The starting design is an 88-residue helical minibinder, and modelling finds no dependable way for it to sit on its target, an HMA domain-containing protein from Bacteria candidate phyla. All structures and binding outcomes here are computed, not measured.

The target sequence, which may be one domain of the protein: MKIQWTIDKMKCDGCVETIAQALLLVDGLSDVTVDLNSKSVAFTADHQAAVDAARQALQAAGFPARG

The starting binder sequence: SRKQRTIIREARASIEIVEEADRSEEAKRFMERKLREVIRMVDKDRREVIRLLKEVVIAASENRKYLSRESLSALLRALLRALNIAKS

Modelled complex:
């Protein structure tokens, strides 16, 4: 499953680092990219539970995803 | 393989960044030991490589104040690239 989300609060390199760390620790994600210029995250998820965990991790980090 | 060589390259780059940390010799030795184990295990146990890399990410976050902003960013980016490849 290929996912792409917008992170409206992603405004600086510090935000990118926090977002990347949150996604890095989620099981079942691969091909994780974080792009400051477009304020987007993208990844491949093995299953829906991994997508749900990714959304929860971003929300807990203070960077709720839109999409 | 090319994936394995890339993981080794990122682990070695991460070791260099960790060696530059200002303080916390215990944390530096921990992260360096785990990264050297990644290199040793890269062709033997992919799940262990993933686990080791996650341990380093956690340690780097817990010790972020001993690294410059630029070094922490470089370290996390290297670890992300290695994890992406190990998980692929």
């Amino acid at each position: 499953m290929k996912i792409q989300w917008t992170i409206d609060k992603m405004k600086c390199d510090g935000c990118v680092e926090t977002i990347a760390q949150a996604l890095l620790l989620v099981d079942g994600l691969s091909d994780v990219t974080v792009d400051l210029n477009s304020k987007s995250v993208a990844f491949t998820a093995d299953h829906q539970a991994a997508v749900d965990a990714a959304r929860q991790a971003l929300q807990a980090a203070g960077f709720p995803a839109r999409g | 393989s090319r994936k394995q060589r890339t993981i080794i390259r990122e682990a070695r780059a991460s070791i260099e960044i960790v060696e530059e940390a200002d303080r916390s010799e215990e944390a530096k030795r921990f992260m360096e030991r785990k990264l050297r184990e990644v290199i040793r295990m890269v062709d033997k146990d992919r799940r262990e490589v993933i686990r080791l890399l996650k341990e380093v990410v956690i340690a780097a976050s817990e010790n972020r104040k001993y690294l410059s902003r630029e070094s922490l960013s470089a370290l996390l980016r290297a670890l992300l690239r290695a994890l992406n490849i190990a998980k692929s």

Each variant is made from the current lead, the best design so far, and compared with it. Mutations are always in the binder.

Does the binder attach better after V57L? V57, in helix 3, has no contacts that can be assigned without a settled pose. No, it is predicted to attach less well. The pose stays uncertain with the larger leucine, so contacts cannot explain the drop.

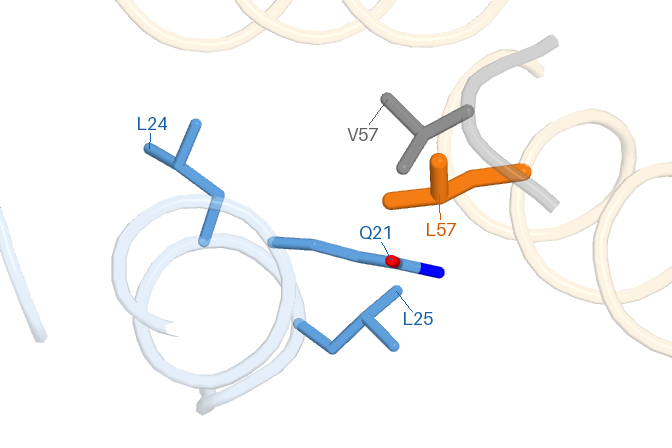
V57L is shown with target Q21, L24 and L25, with the old side chain in gray, the new one in orange and target residues in blue. Dashes in these pictures mark polar contacts in a single prediction; a bond that most other predictions lack is treated as absent in the text.

Should the R77Y variant, which replaces a helix 4 arginine whose partners are unknown, bind worse than the current lead? Yes, it is expected to bind worse. Trading a positive charge for an aromatic ring yields no reliable pose, and the cause remains open.

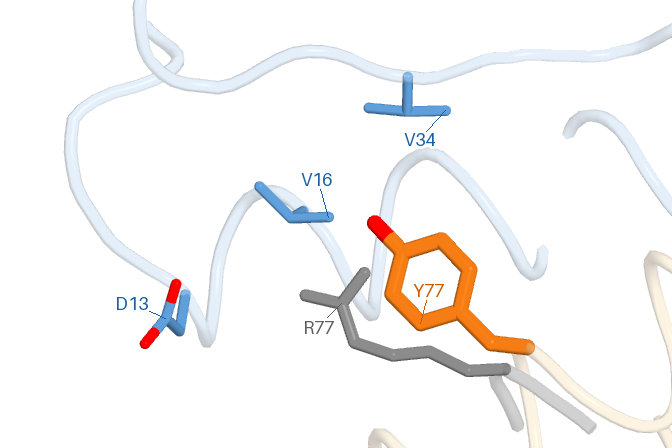
R77Y is shown with target D13, V16 and V34.

Does K54I, at a helix 3 lysine with no established contacts, hurt or help binding? It hurts, according to the prediction. Isoleucine removes a charge and adds a branched hydrophobic group, but the binder's placement is still too uncertain to show which matters.

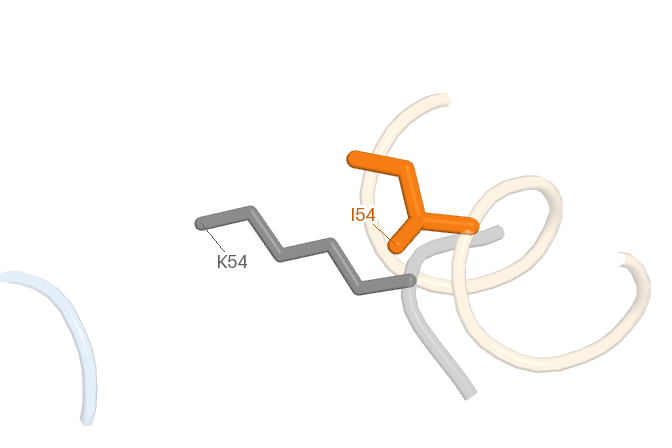
K54I is shown with the old binder laid onto the new pose and no target residue close enough to draw.

Does R77V leave binding better or worse? The arginine again has no identifiable partner in the starting design. Predicted binding is worse, and the pose remains unresolved. Valine generally suits helices less well than arginine, which may contribute, though no contacts are available to explain the result.

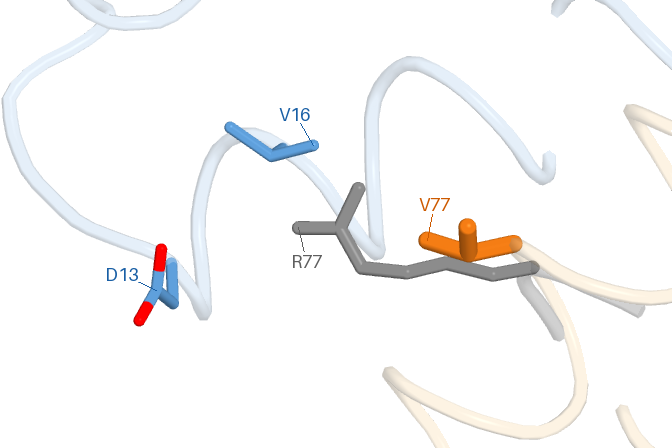
R77V is shown with target D13 and V16.

Is M31I favourable or unfavourable? M31 lies in helix 2, with no defined position relative to the target. The mutation is predicted to be highly favourable, and this variant becomes the current lead. The binder now takes a definite pose, yet I31 makes no steady contact with the target. The effect may be indirect, perhaps through the way the binder's helices pack together.

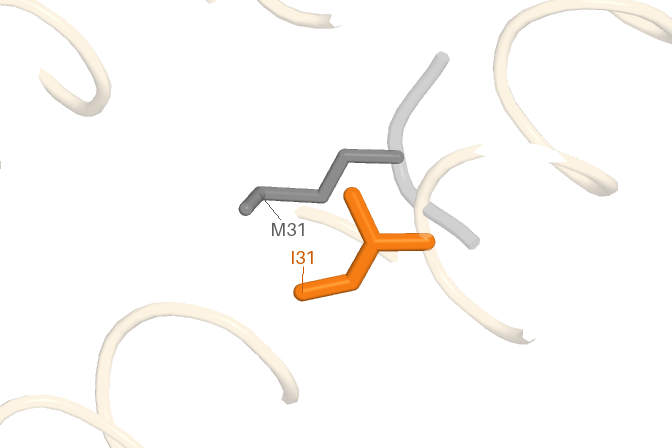
M31I is shown with no target residue near enough to draw.

Does the binder attach better after R77W? In the new lead, R77 forms a salt bridge with target E17. No, it is predicted to attach far less well. W77 rests against target V16, the salt bridge is gone, and binder K54 loses its hydrogen bond to the backbone of target L25. A hydrophobic contact seems a poor substitute for the charge pair, consistent with the earlier tyrosine and valine variants.

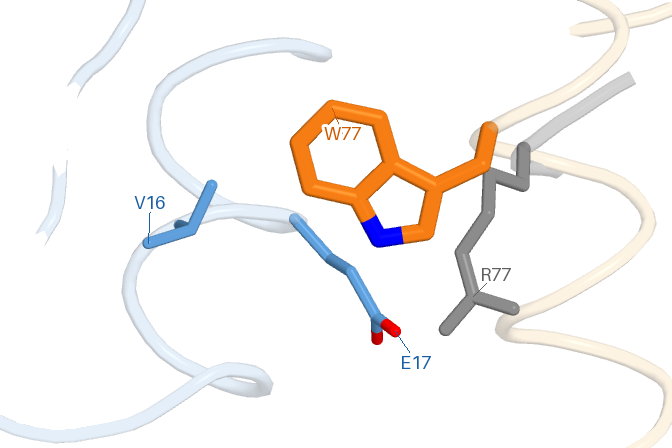
R77W is shown with target V16 and E17.

Should the L76F variant bind worse than the current lead? L76, in helix 4, only grazes target Q21. Yes, it is expected to bind much worse, and the binder can no longer be placed reliably. A rigid, nonpolar ring may be ill suited to this polar part of the target.

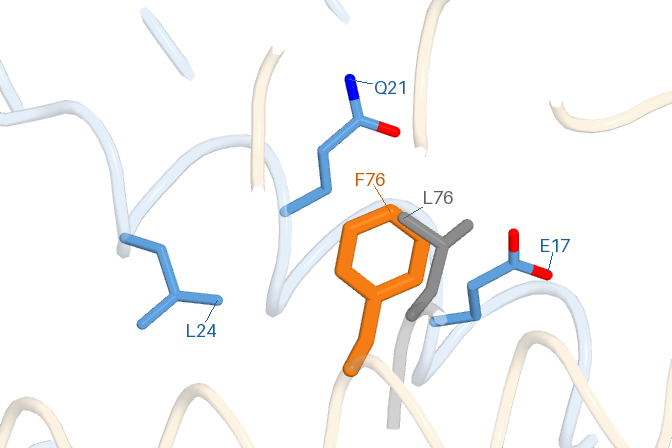
L76F is shown with target E17, Q21 and L24.

Does K54G hurt or help? K54 lies against target L25, hydrogen bonds to its backbone and forms a salt bridge with target D27. It hurts predicted binding badly, and the pose becomes uncertain. Glycine has no side chain to make these contacts and may also loosen helix 3. Together with K54I, this suggests that the position needs reach and a positive tip.

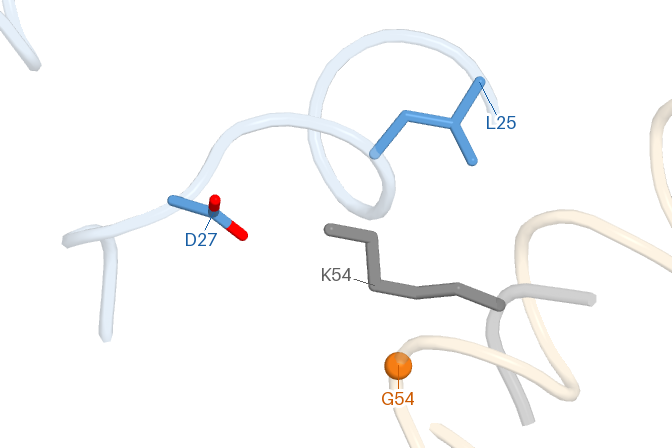
K54G is shown with target L25 and D27.

Does K87W leave binding better or worse? K87, near the end of helix 4, hydrogen bonds to the backbone of target L24, V26 and L29. Computed binding is far worse, with no dependable pose. Where a helix gives way to a loop, as the target's does here, backbone carbonyls are often left free. Lysine's ammonium group probably caps them in a way that tryptophan's flat ring cannot.

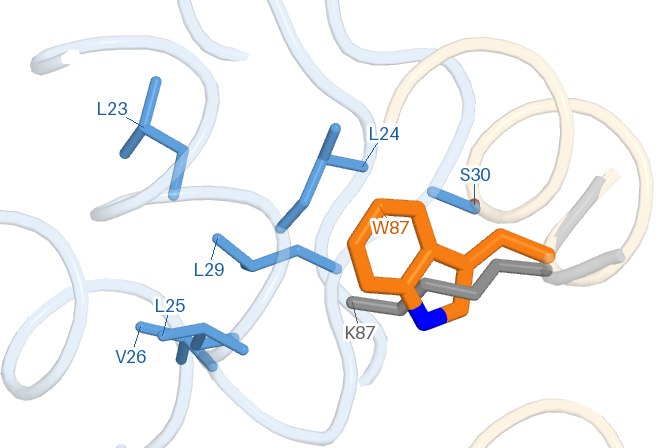
The K87W variant is laid onto the earlier design's pose, with target residues including L24, V26 and L29.

Is L76R favourable or unfavourable, given that the leucine just brushes target Q21? It is predicted to be favourable, and the current lead becomes M31I+L76R. R76 lies against target E17 and hydrogen bonds to target T18 and Q21. Its flexible chain and polar tip probably reach partners that neither leucine nor phenylalanine can bond with, so chemistry seems to matter more than size here.

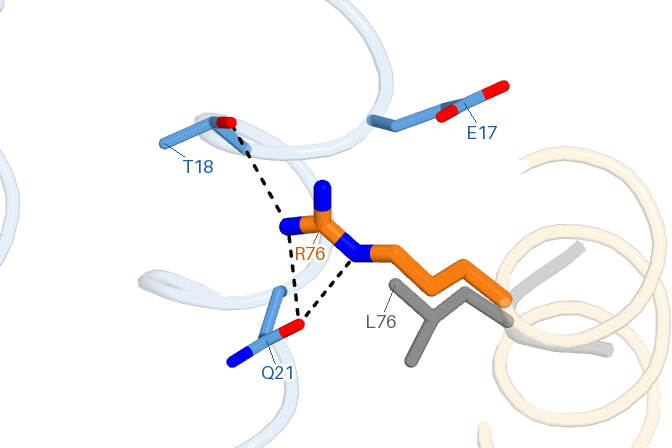
L76R is shown with target E17, T18 and Q21.

Does the binder attach better after I85T, at a helix 4 position with no lasting target contact? No, it is predicted to attach about as before, and the mutation is not kept. Threonine does not engage the target either, which probably explains why the added polarity makes little difference.

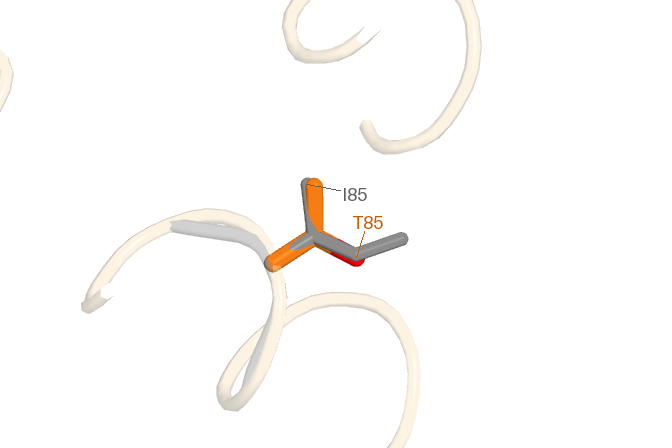
I85T is shown with no target residue within drawing distance.

Should the L80F variant bind worse than the current lead? L80, in helix 4, nestles against target Q21 and L24. Yes, it is expected to bind far worse. F80 keeps those neighbours and also reaches target E17 and A20. Binder R76 gains a salt bridge with E17, and binder N84 now touches target D31 and bonds to its backbone, but binder R77 stops packing against E17. The ring may wedge the interface into a poorer arrangement despite the added contacts.

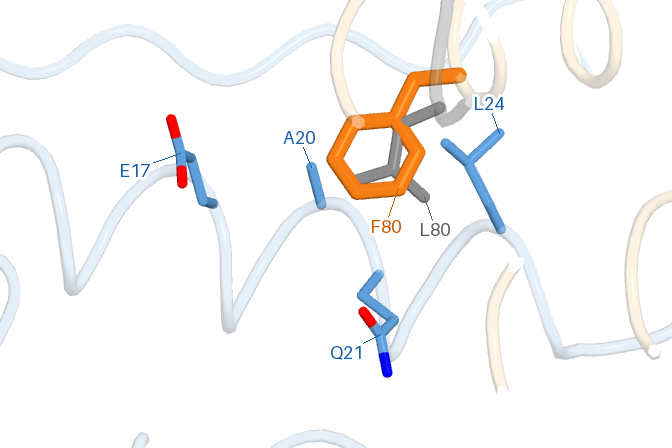
L80F is shown with target E17, A20, Q21 and L24.

Does L80V, which shortens the same leucine beside target Q21 and L24, hurt or help? It hurts greatly in the prediction. V80 still meets target L24 but no longer Q21, while binder N84 gains a hydrogen bond to the backbone of target D31. Valine is probably too short to fill the space between the two proteins.

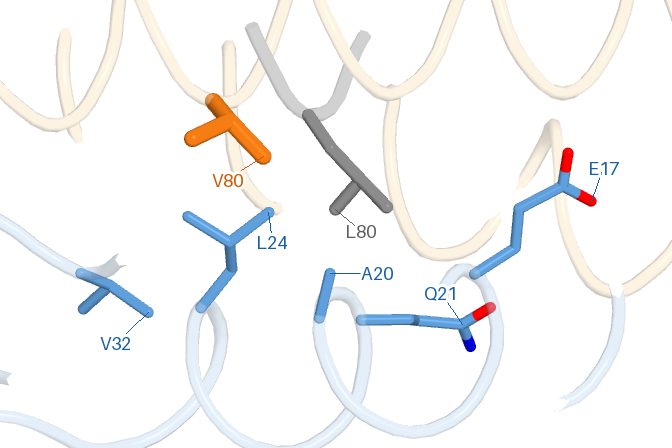
L80V is shown with target E17, A20, Q21, L24 and V32.

Does N84D leave binding better or worse? N84, in helix 4, touches target L24 and V32 and hydrogen bonds to the V32 backbone. Modelled binding is worse. D84 sits against target L24 and D31 and bonds to the backbone of D31 and V32, but its negative charge now lies close to that of D31. Repulsion is the likely cost, since asparagine and aspartate have nearly the same shape.

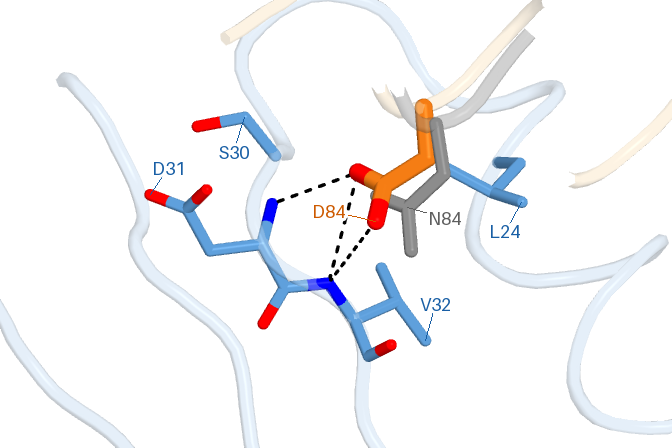
N84D is shown with target L24, S30, D31 and V32.

Is L80H, at the leucine resting on target Q21 and L24, favourable or unfavourable? It is predicted to be strongly unfavourable. H80 touches target E17, Q21 and L24 and hydrogen bonds to Q21, but that bond apparently does not repay the cost of placing a polar ring here. With phenylalanine and valine also faring poorly, the site seems to need both leucine's shape and its hydrophobicity.

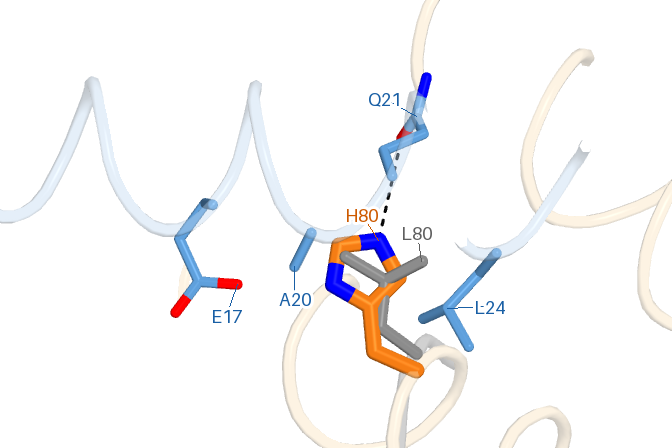
L80H is shown with target E17, A20, Q21 and L24.

Does the binder attach better after K87R? The lysine donates hydrogen bonds to the backbone of target L24, V26 and L29. No, it is predicted to attach much less well. R87 leans on L24 and bonds to its backbone, but the bonds to V26 and L29 disappear, as does the packing of binder R76 against target E17. Positive charge alone appears insufficient, as arginine's broad, flat tip probably fits this cluster of carbonyls less well than lysine's compact one.

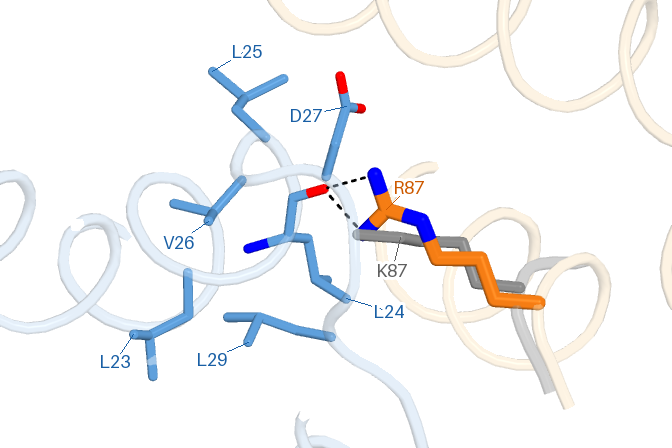
K87R is shown with target residues including L24, V26 and L29.

Should the L72A variant bind worse than the current lead? L72, in helix 4, has no persistent contact with the target. No, it is expected to bind better, and the current lead becomes M31I+L72A+L76R. A72 has no steady target partner either, so contacts do not explain the gain. The small, helix-friendly alanine may help helix 4 settle into place.

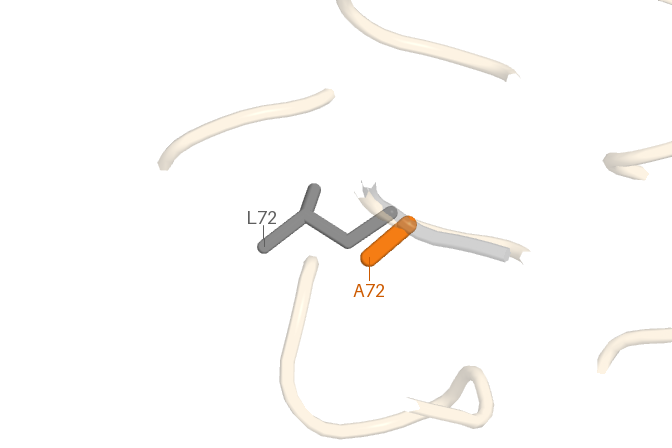
L72A is shown with no target residue close enough to include.

Does V57F hurt or help? In the current lead, V57 is tucked against target Q21 and L25. It hurts predicted binding severely. F57 touches the same residues, but hydrogen bonds are lost between binder S61 and target Q21, binder S73 and target E17, and binder R76 and target T18. The bulky ring probably props the surfaces apart. A size limit would also fit V57L, although that variant had no reliable pose.

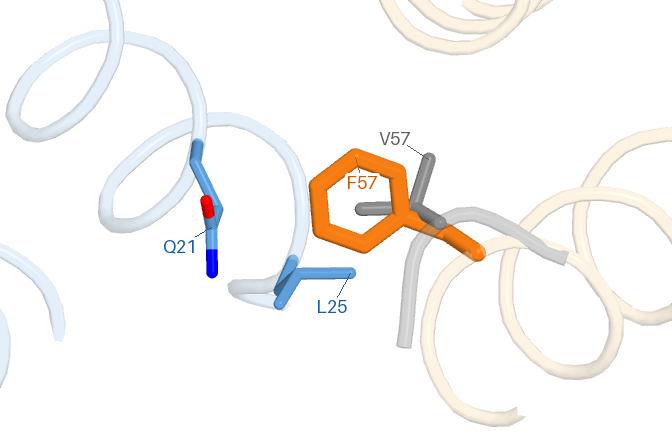
V57F is shown with target Q21 and L25.

The best design overall is M31I+L72A+L76R. It is predicted to bind far better than the starting design, with a confidently modelled interface formed by helices 3 and 4.

Its sequence is: SRKQRTIIREARASIEIVEEADRSEEAKRFIERKLREVIRMVDKDRREVIRLLKEVVIAASENRKYLSRESASALRRALLRALNIAKS

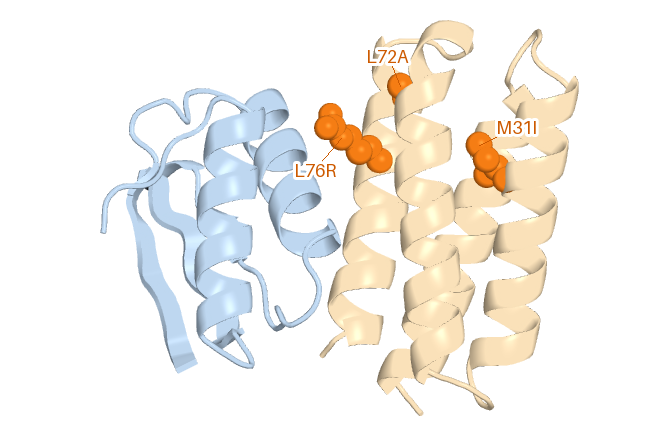
The whole final complex is shown with the target in pale blue, the binder in pale orange and the side chains from M31I+L72A+L76R as orange spheres.

Against this target, the predictions favour a closely fitted aliphatic centre with polar contacts around it. At the centre, binder V57, I58, L80 and L83 cover the target helix at A20, Q21, L24 and L25. Among the residues tried, valine is preferred at 57 and leucine at 80.

On one side, target E17, T18 and Q21 suit hydrogen-bonding and positively charged side chains. Binder R77 pairs with E17, binder R76 bonds to T18 and Q21, and binder S61 and S73 bond to Q21 and E17, respectively. On the other side, the end of the target helix and the following loop offer backbone groups and acidic side chains. Here the predictions favour lysine at binder position 54 for target L25 and D27, a neutral asparagine at 84 for target V32, and specifically lysine at 87 for the backbone of target L24, V26 and L29. Outside the contact surface, they favour I31 and A72 in the binder, probably for indirect reasons, and tolerate threonine at 85.

The changes they disfavour are aromatic rings at binder positions 57, 76, 77, 80 and 87, a shorter side chain at 80, a negative charge beside target D31, and the loss of the positive side chains at 54, 77 or 87. Even a swap that keeps the charge or adds contacts can weaken predicted binding, so each mutation is best judged by its effect on the whole interface.